Interviewer: A phenylalanine sits beside a proline in a loop of our target, a HicA family toxin of a type II toxin-antitoxin system from Bacillota. The binder is an antibody Fv.

The target sequence: MTPKAMVRLLENNGFFIVDQRGSHCKLKNPFTGRQTIVPMQNRDLACGTERVILKQAGIKQVKEKGKTLC

The starting design: VH: QVQLQQPGAELVKPGASVRLSCKASGYTFTSKVMYWVRQRPGQGLQSIGGILVNNGEKNFNERFKTKATLTVDKSSSIAYLQLNSLTSEDSAVYYCTRLRVSSNTPRLDYWGQGTLVTVSA VL: DIQMTQTTSSLSASLGDRVTISCRASQDINKQINWYQQKPDGTVKLLIYYASKLASGVSSRFSGSGSGTDYSLTIKNLEQEDIATYFCQQSKTVNLTFGGGTKLEIK

A model of the two together, with the target as the first chain:
Amino acid sequence: MTPKAMVRLLENNGFFIVDQRGSHCKLKNPFTGRQTIVPMQNRDLACGTERVILKQAGIKQVKEKGKTLC
Amino acid sequence: QVQLQQPGAELVKPGASVRLSCKASGYTFTSKVMYWVRQRPGQGLQSIGGILVNNGEKNFNERFKTKATLTVDKSSSIAYLQLNSLTSEDSAVYYCTRLRVSSNTPRLDYWGQGTLVTVSA
Amino acid sequence: DIQMTQTTSSLSASLGDRVTISCRASQDINKQINWYQQKPDGTVKLLIYYASKLASGVSSRFSGSGSGTDYSLTIKNLEQEDIATYFCQQSKTVNLTFGGGTKLEIK
């Protein structure tokens, strides 16, 4: 998925942008204390990067099932 | 017109458990956090913890981690607080309240009327 | 945990007065403080958030101020309906903590 789509997904799950410097966007969930960083690049996030972001956010990726995106 | 409806009172025996309900209406229940606060007689407000309704993720004040269990029924828009192994020290008013998650300051923007729990032989 | 201290447990004031309720945090909370009113019947409502922002539907007679560790709630033109206990609460950490409360009475 794109970086912008990842940020939107995080915002729908209680995360807020707390800092955006250069090519990175830091988000924090004030209820859980979780935080993650989204690289704001002009291309889709690598599968490994998506997995790390979703893990740090506590979000299960497979709910769309088999989108094969990781 | 956000409303959080709680039963007025519960009378329970020492050693028992009780499950307190909080019926939410007037907003999208699954998009918010339901939080719980205790007030013992003559004392101030004490955080118990909350549940992120969407995914069930919980956060507890440390002293309540084993005393309390938080659950939700998404289809009926009801949040539950279960208190275990009740003693007279658990006699208090228990509020449900909605935590508005915010980048500035999360805040408890709507409150139930509270349930008075009395633990008595 | 961040400890919130309201050193004044009760206040007496007259109708029409201006009163100020203080709250001190055990560390810098960067204005991440809220204020609540609890009426004698147990009804609780949010008054002020982010130190100074007025919650929806709350009278402009209420105001909040402060920074760092020191914060206050001010009520001007005191009315009978302001009889209540006022609590501060920090949201800097995920473990929300309240001050001990300040009971306001009208003499």

Designer: Every structure and outcome here is computed, and none has experimental confirmation. H: and L: mark the binder's heavy and light chains, each numbered sequentially, and unprefixed residues are the target's. Each step mutates the parent, meaning the best design so far.

Interviewer: Do H:p.Val33Lys in CDR-H1 and H:p.Lys58Tyr in CDR-H2 weaken or strengthen the association?

Designer: The starting design has no reliable pose, so the old contacts are unknown. The mutations are predicted to do neither. The variant cannot be placed with confidence either, and the parent stays.

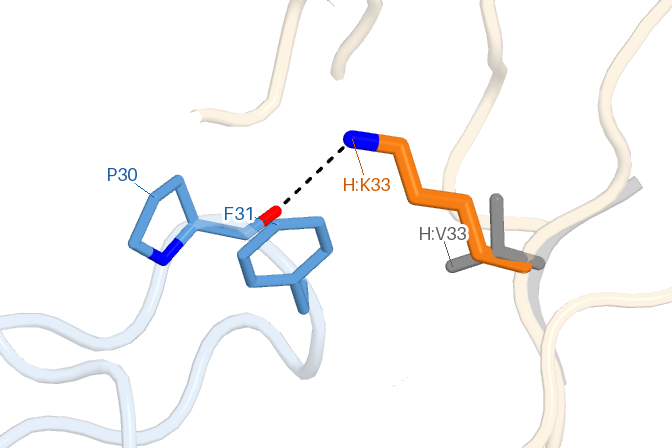
H:p.Val33Lys near Pro30 and Phe31, with the old side chain gray, the new one orange and target residues blue. Dashes in these pictures mark polar contacts in a single prediction; the text counts only contacts that most of the models share.

Interviewer: Assume H:p.Ser102Ile and H:p.Ser103Val are introduced in CDR-H3. Is binding predicted to drop?

Designer: Yes, it is. Two small polar side chains become branched and hydrophobic, but without a dependable pose, contacts cannot explain the loss.

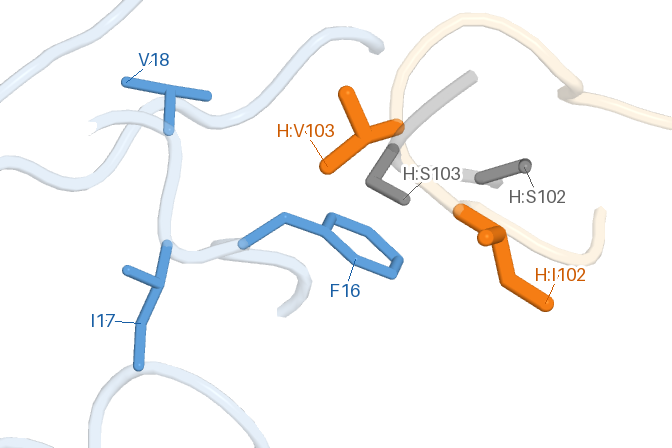
H:p.Ser102Ile and H:p.Ser103Val with Phe16, Ile17 and Val18.

Interviewer: True or false: with H:p.Pro106Leu in CDR-H3 and L:p.Ser91Asp in CDR-L3, the variant binds less tightly than the parent.

Designer: False; it is predicted to bind far more tightly, and becomes the parent. A defined pose appears, with H:Leu106 against Lys28 and Pro30, while L:Asp91 makes no consistent contact. Leucine may supply nonpolar packing, and removing proline may free the loop, but neither mutation is tested alone.

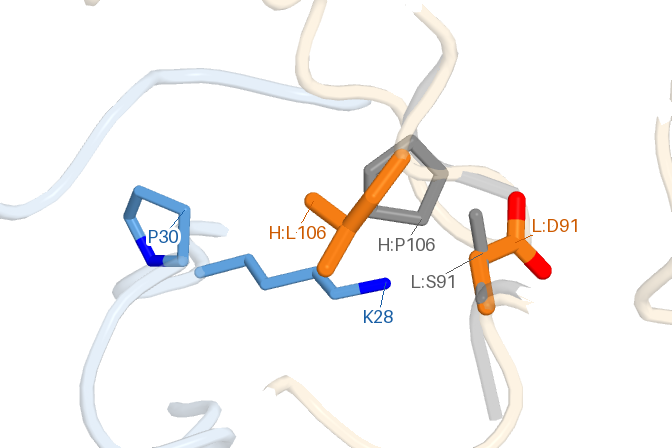
H:p.Pro106Leu and L:p.Ser91Asp with Lys28 and Pro30.

Interviewer: In CDR-H2, H:Leu52 rests on Gly14, Phe16 and Phe31, and in CDR-H3 the H:Ser102 backbone hydrogen-bonds to Lys28. Do H:p.Leu52Arg and H:p.Ser102Ala reduce affinity?

Designer: Yes, they reduce the predicted affinity. Alanine keeps the backbone bond. Arginine hydrogen-bonds to the backbones of Glu11 and Phe15 and still meets Gly14 and Phe16, but leaves Phe31. The polar bonds may not repay that lost hydrophobic contact.

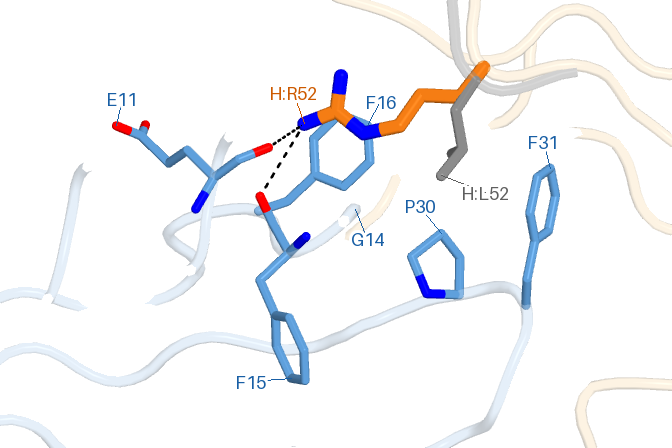
H:p.Leu52Arg with Glu11, Gly14, Phe15, Phe16 and Phe31.

Interviewer: H:Lys32 in CDR-H1 grazes Phe16, and L:Val94 in CDR-L3 lies against Pro30 and Phe31. Does binding get worse or better with H:p.Lys32Tyr and L:p.Val94Leu?

Designer: Far worse, the prediction says, and the pose becomes uncertain. Added bulk may disturb a close fit, though either mutation could be responsible.

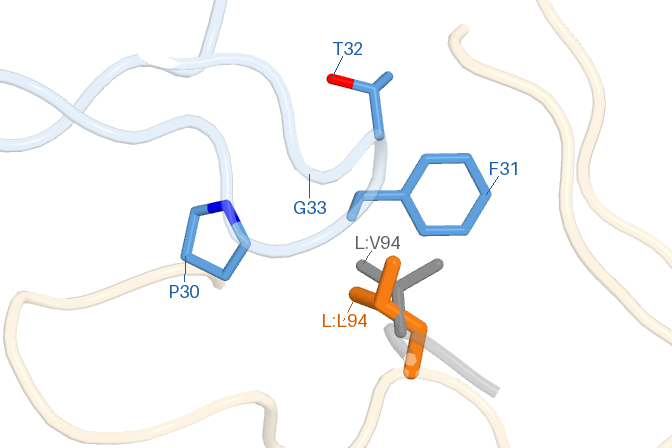
L:p.Val94Leu beside the target loop from Pro30 to Gly33.

Interviewer: H:Gly50 in CDR-H2 only brushes Phe31, which L:Val94 contacts along with Pro30. Quick check on H:p.Gly50Phe with L:p.Val94Thr: gain, loss, or wash?

Designer: A large predicted loss. Both new residues meet Phe31, and H:Asn54 gains a hydrogen bond to Asn12. However, L:Thr94 misses Pro30, H:Leu52 loses Gly14 and Phe16, and H:Asn59 loses Phe31. A ring where there was no side chain plausibly pushes its neighbours off the target.

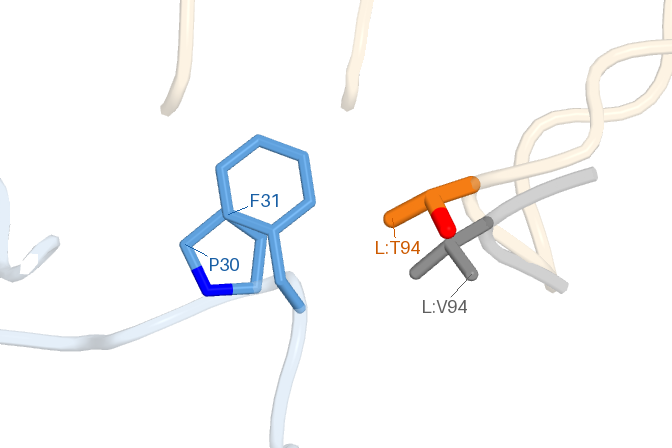
L:p.Val94Thr with Pro30 and Phe31.

Interviewer: Now L:p.Val94Thr comes with H:p.Arg107Trp, at a CDR-H3 position lacking any stable target contact. Does this pair weaken or strengthen the association?

Designer: Neither, as modelled, so the parent stays. Tryptophan finds no lasting contact. Threonine, similar to valine in shape, keeps Pro30 and Phe31 and hydrogen-bonds to the Phe31 backbone. CDR-H3 picks up Val18 and Gln35, while H:Leu106 loses Lys28. Threonine's tolerance here points to H:Phe50 as the likelier problem in the previous step.

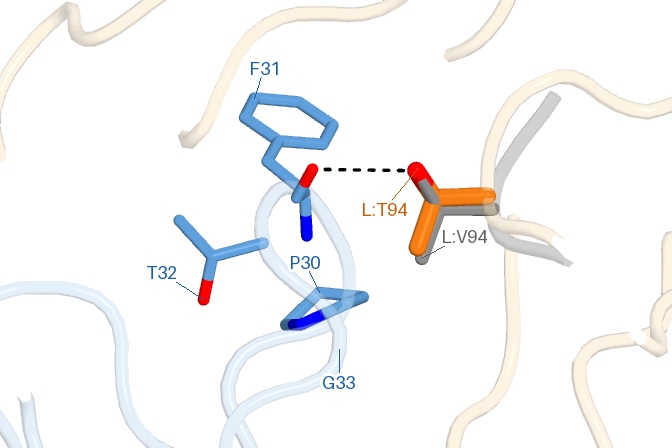
L:p.Val94Thr beside Pro30, Phe31, Thr32 and Gly33.

Interviewer: H:Ser31 in CDR-H1 just reaches Phe16, as H:Gly50 does Phe31. Assume H:p.Ser31Ala and H:p.Gly50Val go in. Is binding predicted to drop?

Designer: No, it is predicted to stay level, and neither is kept. Alanine remains marginal. H:Val50 packs against Phe31, and H:Asn54 and H:Val101 add contacts, but H:Val33 loses Phe31 and H:Leu106 loses Lys28. Valine seems to fit, with gains and losses cancelling.

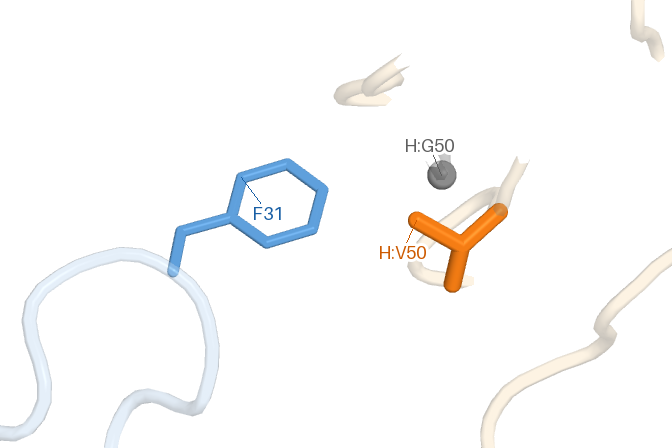
H:p.Gly50Val with Phe31.

Interviewer: H:Ser31 skims Phe16, and H:Leu106 sits on Lys28 and Pro30. True or false: H:p.Ser31Val with H:p.Leu106Trp binds less tightly than the parent.

Designer: True, far less tightly in the prediction. The pose shifts, leaving valine grazing Asn12 and tryptophan on Phe16 and Pro30. H:Val101 and H:Ser102 both lose Lys28, so the large indole may be displacing CDR-H3.

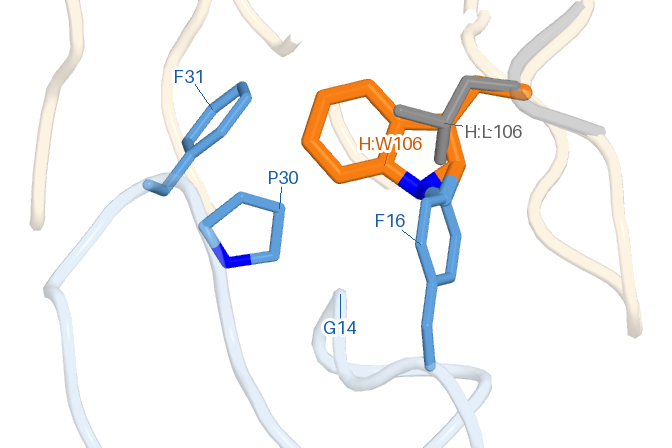
H:p.Leu106Trp with Gly14, Phe16, Pro30 and Phe31.

Interviewer: H:Glu57 and H:Asn59 in CDR-H2 both lean on Phe31. Do H:p.Glu57Tyr and H:p.Asn59Phe reduce affinity?

Designer: Yes, computed affinity falls sharply, and no trustworthy pose remains. Aromatic rings can pack well against phenylalanine, but there may be no room here for two more.

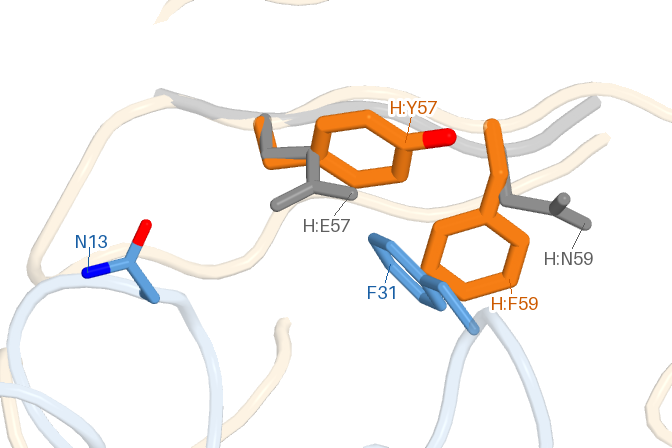
H:p.Glu57Tyr and H:p.Asn59Phe overlaid on the parent's pose, with Asn13 and Phe31.

Interviewer: H:Leu52 spans Gly14, Phe16 and Phe31, and H:Asn59 also meets Phe31. Does binding get worse or better with H:p.Leu52Phe and H:p.Asn59Met?

Designer: It is expected to get far worse, and the binder again has no clear placement. Both replacements are hydrophobic but larger, which suggests that fit matters more than simply adding nonpolar surface.

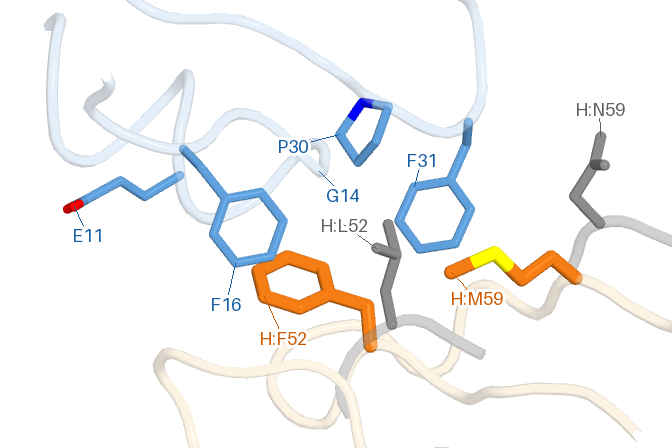
H:p.Leu52Phe and H:p.Asn59Met with Gly14, Phe16, Pro30 and Phe31.

Interviewer: In CDR-H3, H:Leu99 lightly touches Pro30, and H:Asn104 brushes Lys28. H:p.Leu99His with H:p.Asn104Glu: gain, loss, or wash?

Designer: A heavy predicted loss, with no reliable pose. Glutamate near lysine might look attractive, but nothing supports a salt bridge, and such faint original contacts do not explain the drop.

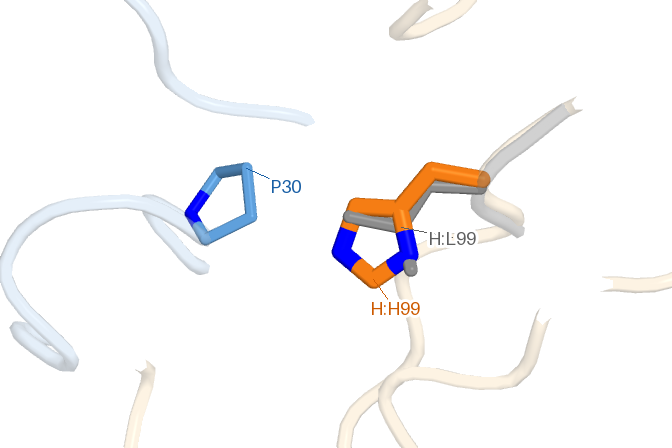
H:p.Leu99His overlaid on the parent's pose, with Pro30.

Interviewer: H:Lys58 hardly reaches Phe31, and the same goes for H:Asn104 and Lys28. Do H:p.Lys58Phe and H:p.Asn104Lys weaken or strengthen the association?

Designer: They greatly weaken the modelled association. The binder adopts another pose, where neither new residue holds a contact. Both charges at H:Asn104 accompany losses, so asparagine may support the loop's shape, though the partner mutations cloud that inference.

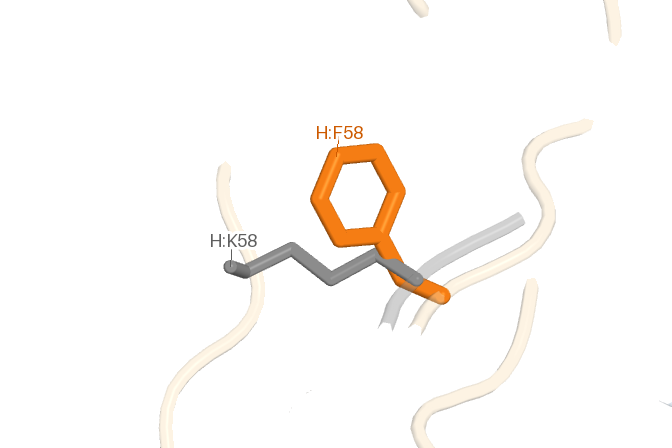
H:p.Lys58Phe, with no target residue near enough to draw.

Interviewer: H:Val33 contacts Phe16 and Phe31, and H:Leu52 covers both plus Gly14. Assume H:p.Val33Pro and H:p.Leu52Ile are introduced. Is binding predicted to drop?

Designer: No, it is predicted to rise, and this becomes the parent. Proline retains only Phe16, isoleucine adds Pro30 to leucine's contacts, and H:Glu57 gains a hydrogen bond to Asn29. Isoleucine's different branching may suit this patch, and proline may stiffen CDR-H1, but the credit belongs to the pair.

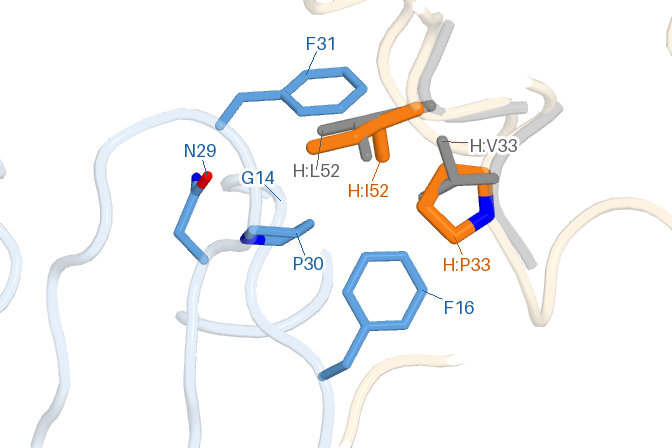
H:p.Val33Pro and H:p.Leu52Ile with Gly14, Phe16, Asn29, Pro30 and Phe31.

Interviewer: In this parent, the H:Ser102 backbone bonds to Lys28, and H:Leu106 rests on Pro30. True or false: H:p.Ser102Val with H:p.Leu106Tyr binds less tightly.

Designer: True, by a wide predicted margin. Tyrosine packs against Lys28 and Pro30 and hydrogen-bonds to Lys28, but valine merely grazes Val18. H:Val101 and H:Ser103 also lose Lys28, and H:Asn55 loses its bond to Asn12. The new side-chain bond seems a poor trade for the loop's backbone bonds.

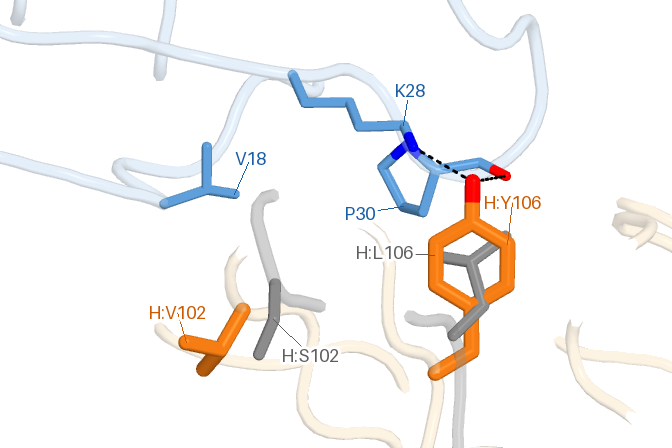
H:p.Ser102Val and H:p.Leu106Tyr with Val18, Lys28 and Pro30.

Interviewer: H:Val101 in CDR-H3 nestles among Phe16, Lys28 and Pro30, and the H:Ser103 backbone bonds to Lys28. Do H:p.Val101Ile and H:p.Ser103Pro reduce affinity?

Designer: Yes, predicted affinity drops steeply. In a different pose, isoleucine meets Gly14, Pro30 and Phe31, and proline meets Phe16. Proline restricts the backbone and lacks an amide hydrogen, which could undo the arrangement at Lys28, although isoleucine's extra size may also matter.

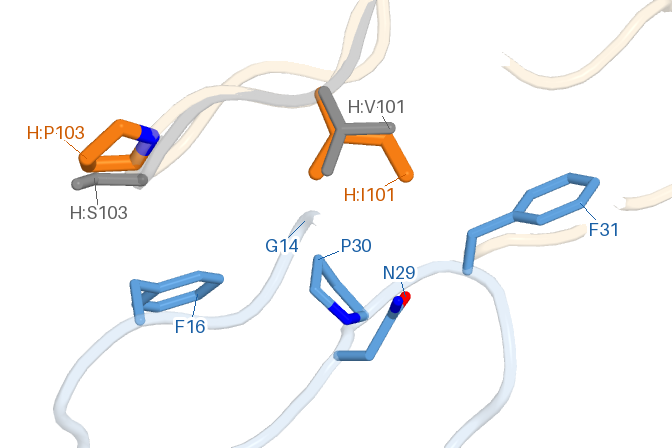
H:p.Val101Ile and H:p.Ser103Pro with Gly14, Phe16, Pro30 and Phe31.

Interviewer: From those same parent contacts, does binding get worse or better with H:p.Val101Gln and H:p.Ser103Val?

Designer: Far worse, as computed. The binder shifts, with glutamine keeping only Phe16 and valine meeting Ile17. Despite new contacts at Asn13 and Phe31, H:Pro33 and H:Ile52 both come off Phe16. A longer, polar residue probably suits the niche of H:Val101 poorly, though every step replacing H:Ser103 also loses ground.

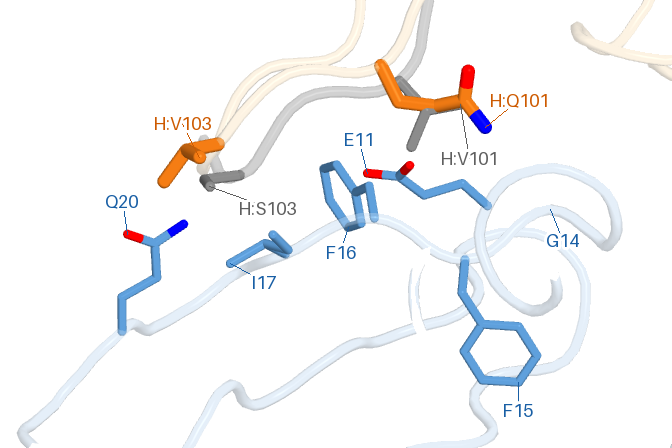
H:p.Val101Gln and H:p.Ser103Val with Phe16, Ile17 and nearby target residues.

Interviewer: H:Gly50 and H:Ile51 in CDR-H2 each make glancing contact with Phe31. H:p.Gly50Ala with H:p.Ile51Val: gain, loss, or wash?

Designer: A predicted wash, so the parent stays. Alanine settles against Phe31, valine remains peripheral, and the H:Ser103 backbone gains a bond to Gln35. Meanwhile H:Ile52 loses Pro30 and H:Glu57 loses Asn29, which may offset the gains.

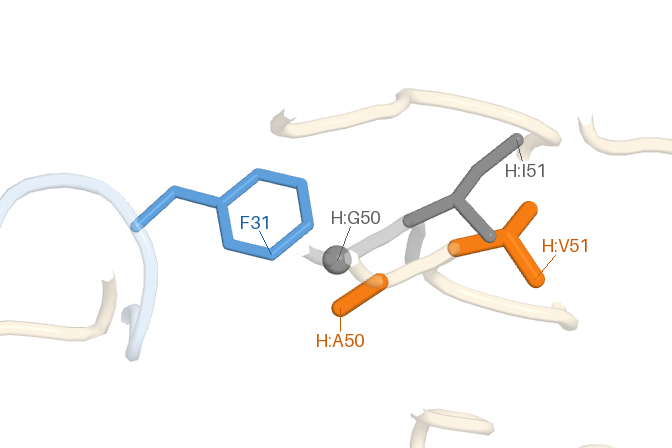
H:p.Gly50Ala and H:p.Ile51Val with Phe31.

Interviewer: Which design comes out best overall?

Designer: The one carrying H:p.Pro106Leu, L:p.Ser91Asp, H:p.Val33Pro and H:p.Leu52Ile. It is predicted to bind far better than the start, with a confidently modelled interface.

Its sequence: VH: QVQLQQPGAELVKPGASVRLSCKASGYTFTSKPMYWVRQRPGQGLQSIGGIIVNNGEKNFNERFKTKATLTVDKSSSIAYLQLNSLTSEDSAVYYCTRLRVSSNTLRLDYWGQGTLVTVSA VL: DIQMTQTTSSLSASLGDRVTISCRASQDINKQINWYQQKPDGTVKLLIYYASKLASGVSSRFSGSGSGTDYSLTIKNLEQEDIATYFCQQDKTVNLTFGGGTKLEIK

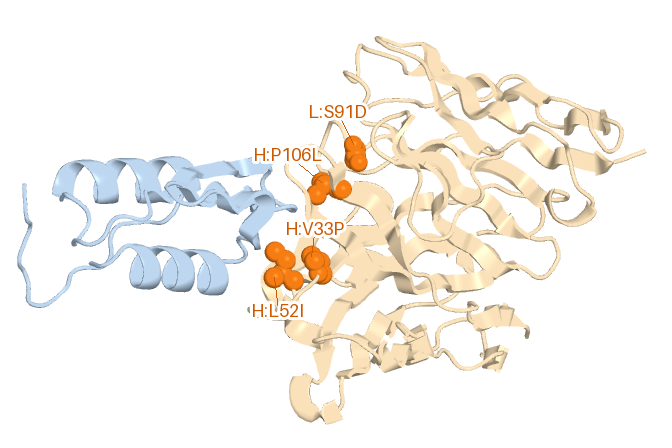
The final complex, with the target pale blue, the binder pale orange and side chains that differ from the start as orange spheres.

Interviewer: What does this target want from a binder?

Designer: The predictions favor compact nonpolar side chains over Phe16, Pro30 and Phe31. H:Ile52 spans that patch, supported by H:Pro33, H:Leu99, H:Val101, H:Leu106 and L:Val94, with H:Asn59 against Phe31. Around it they favor hydrogen bonds: the H:Ser102 and H:Ser103 backbones to Lys28, H:Asn54 and H:Asn55 to the backbones of Glu11 and Asn12 respectively, and H:Glu57 to Asn29.

They tolerate alanine or valine in place of H:Gly50, and apparently threonine in place of L:Val94. They disfavor new aromatic rings around the patch, long polar residues in place of H:Ile52 or H:Val101, and branched residues or proline in the CDR-H3 serine pair. Since the mutations all come in pairs, these preferences are inferences, but together they favor refining shape without adding much bulk and keeping CDR-H3 against Lys28.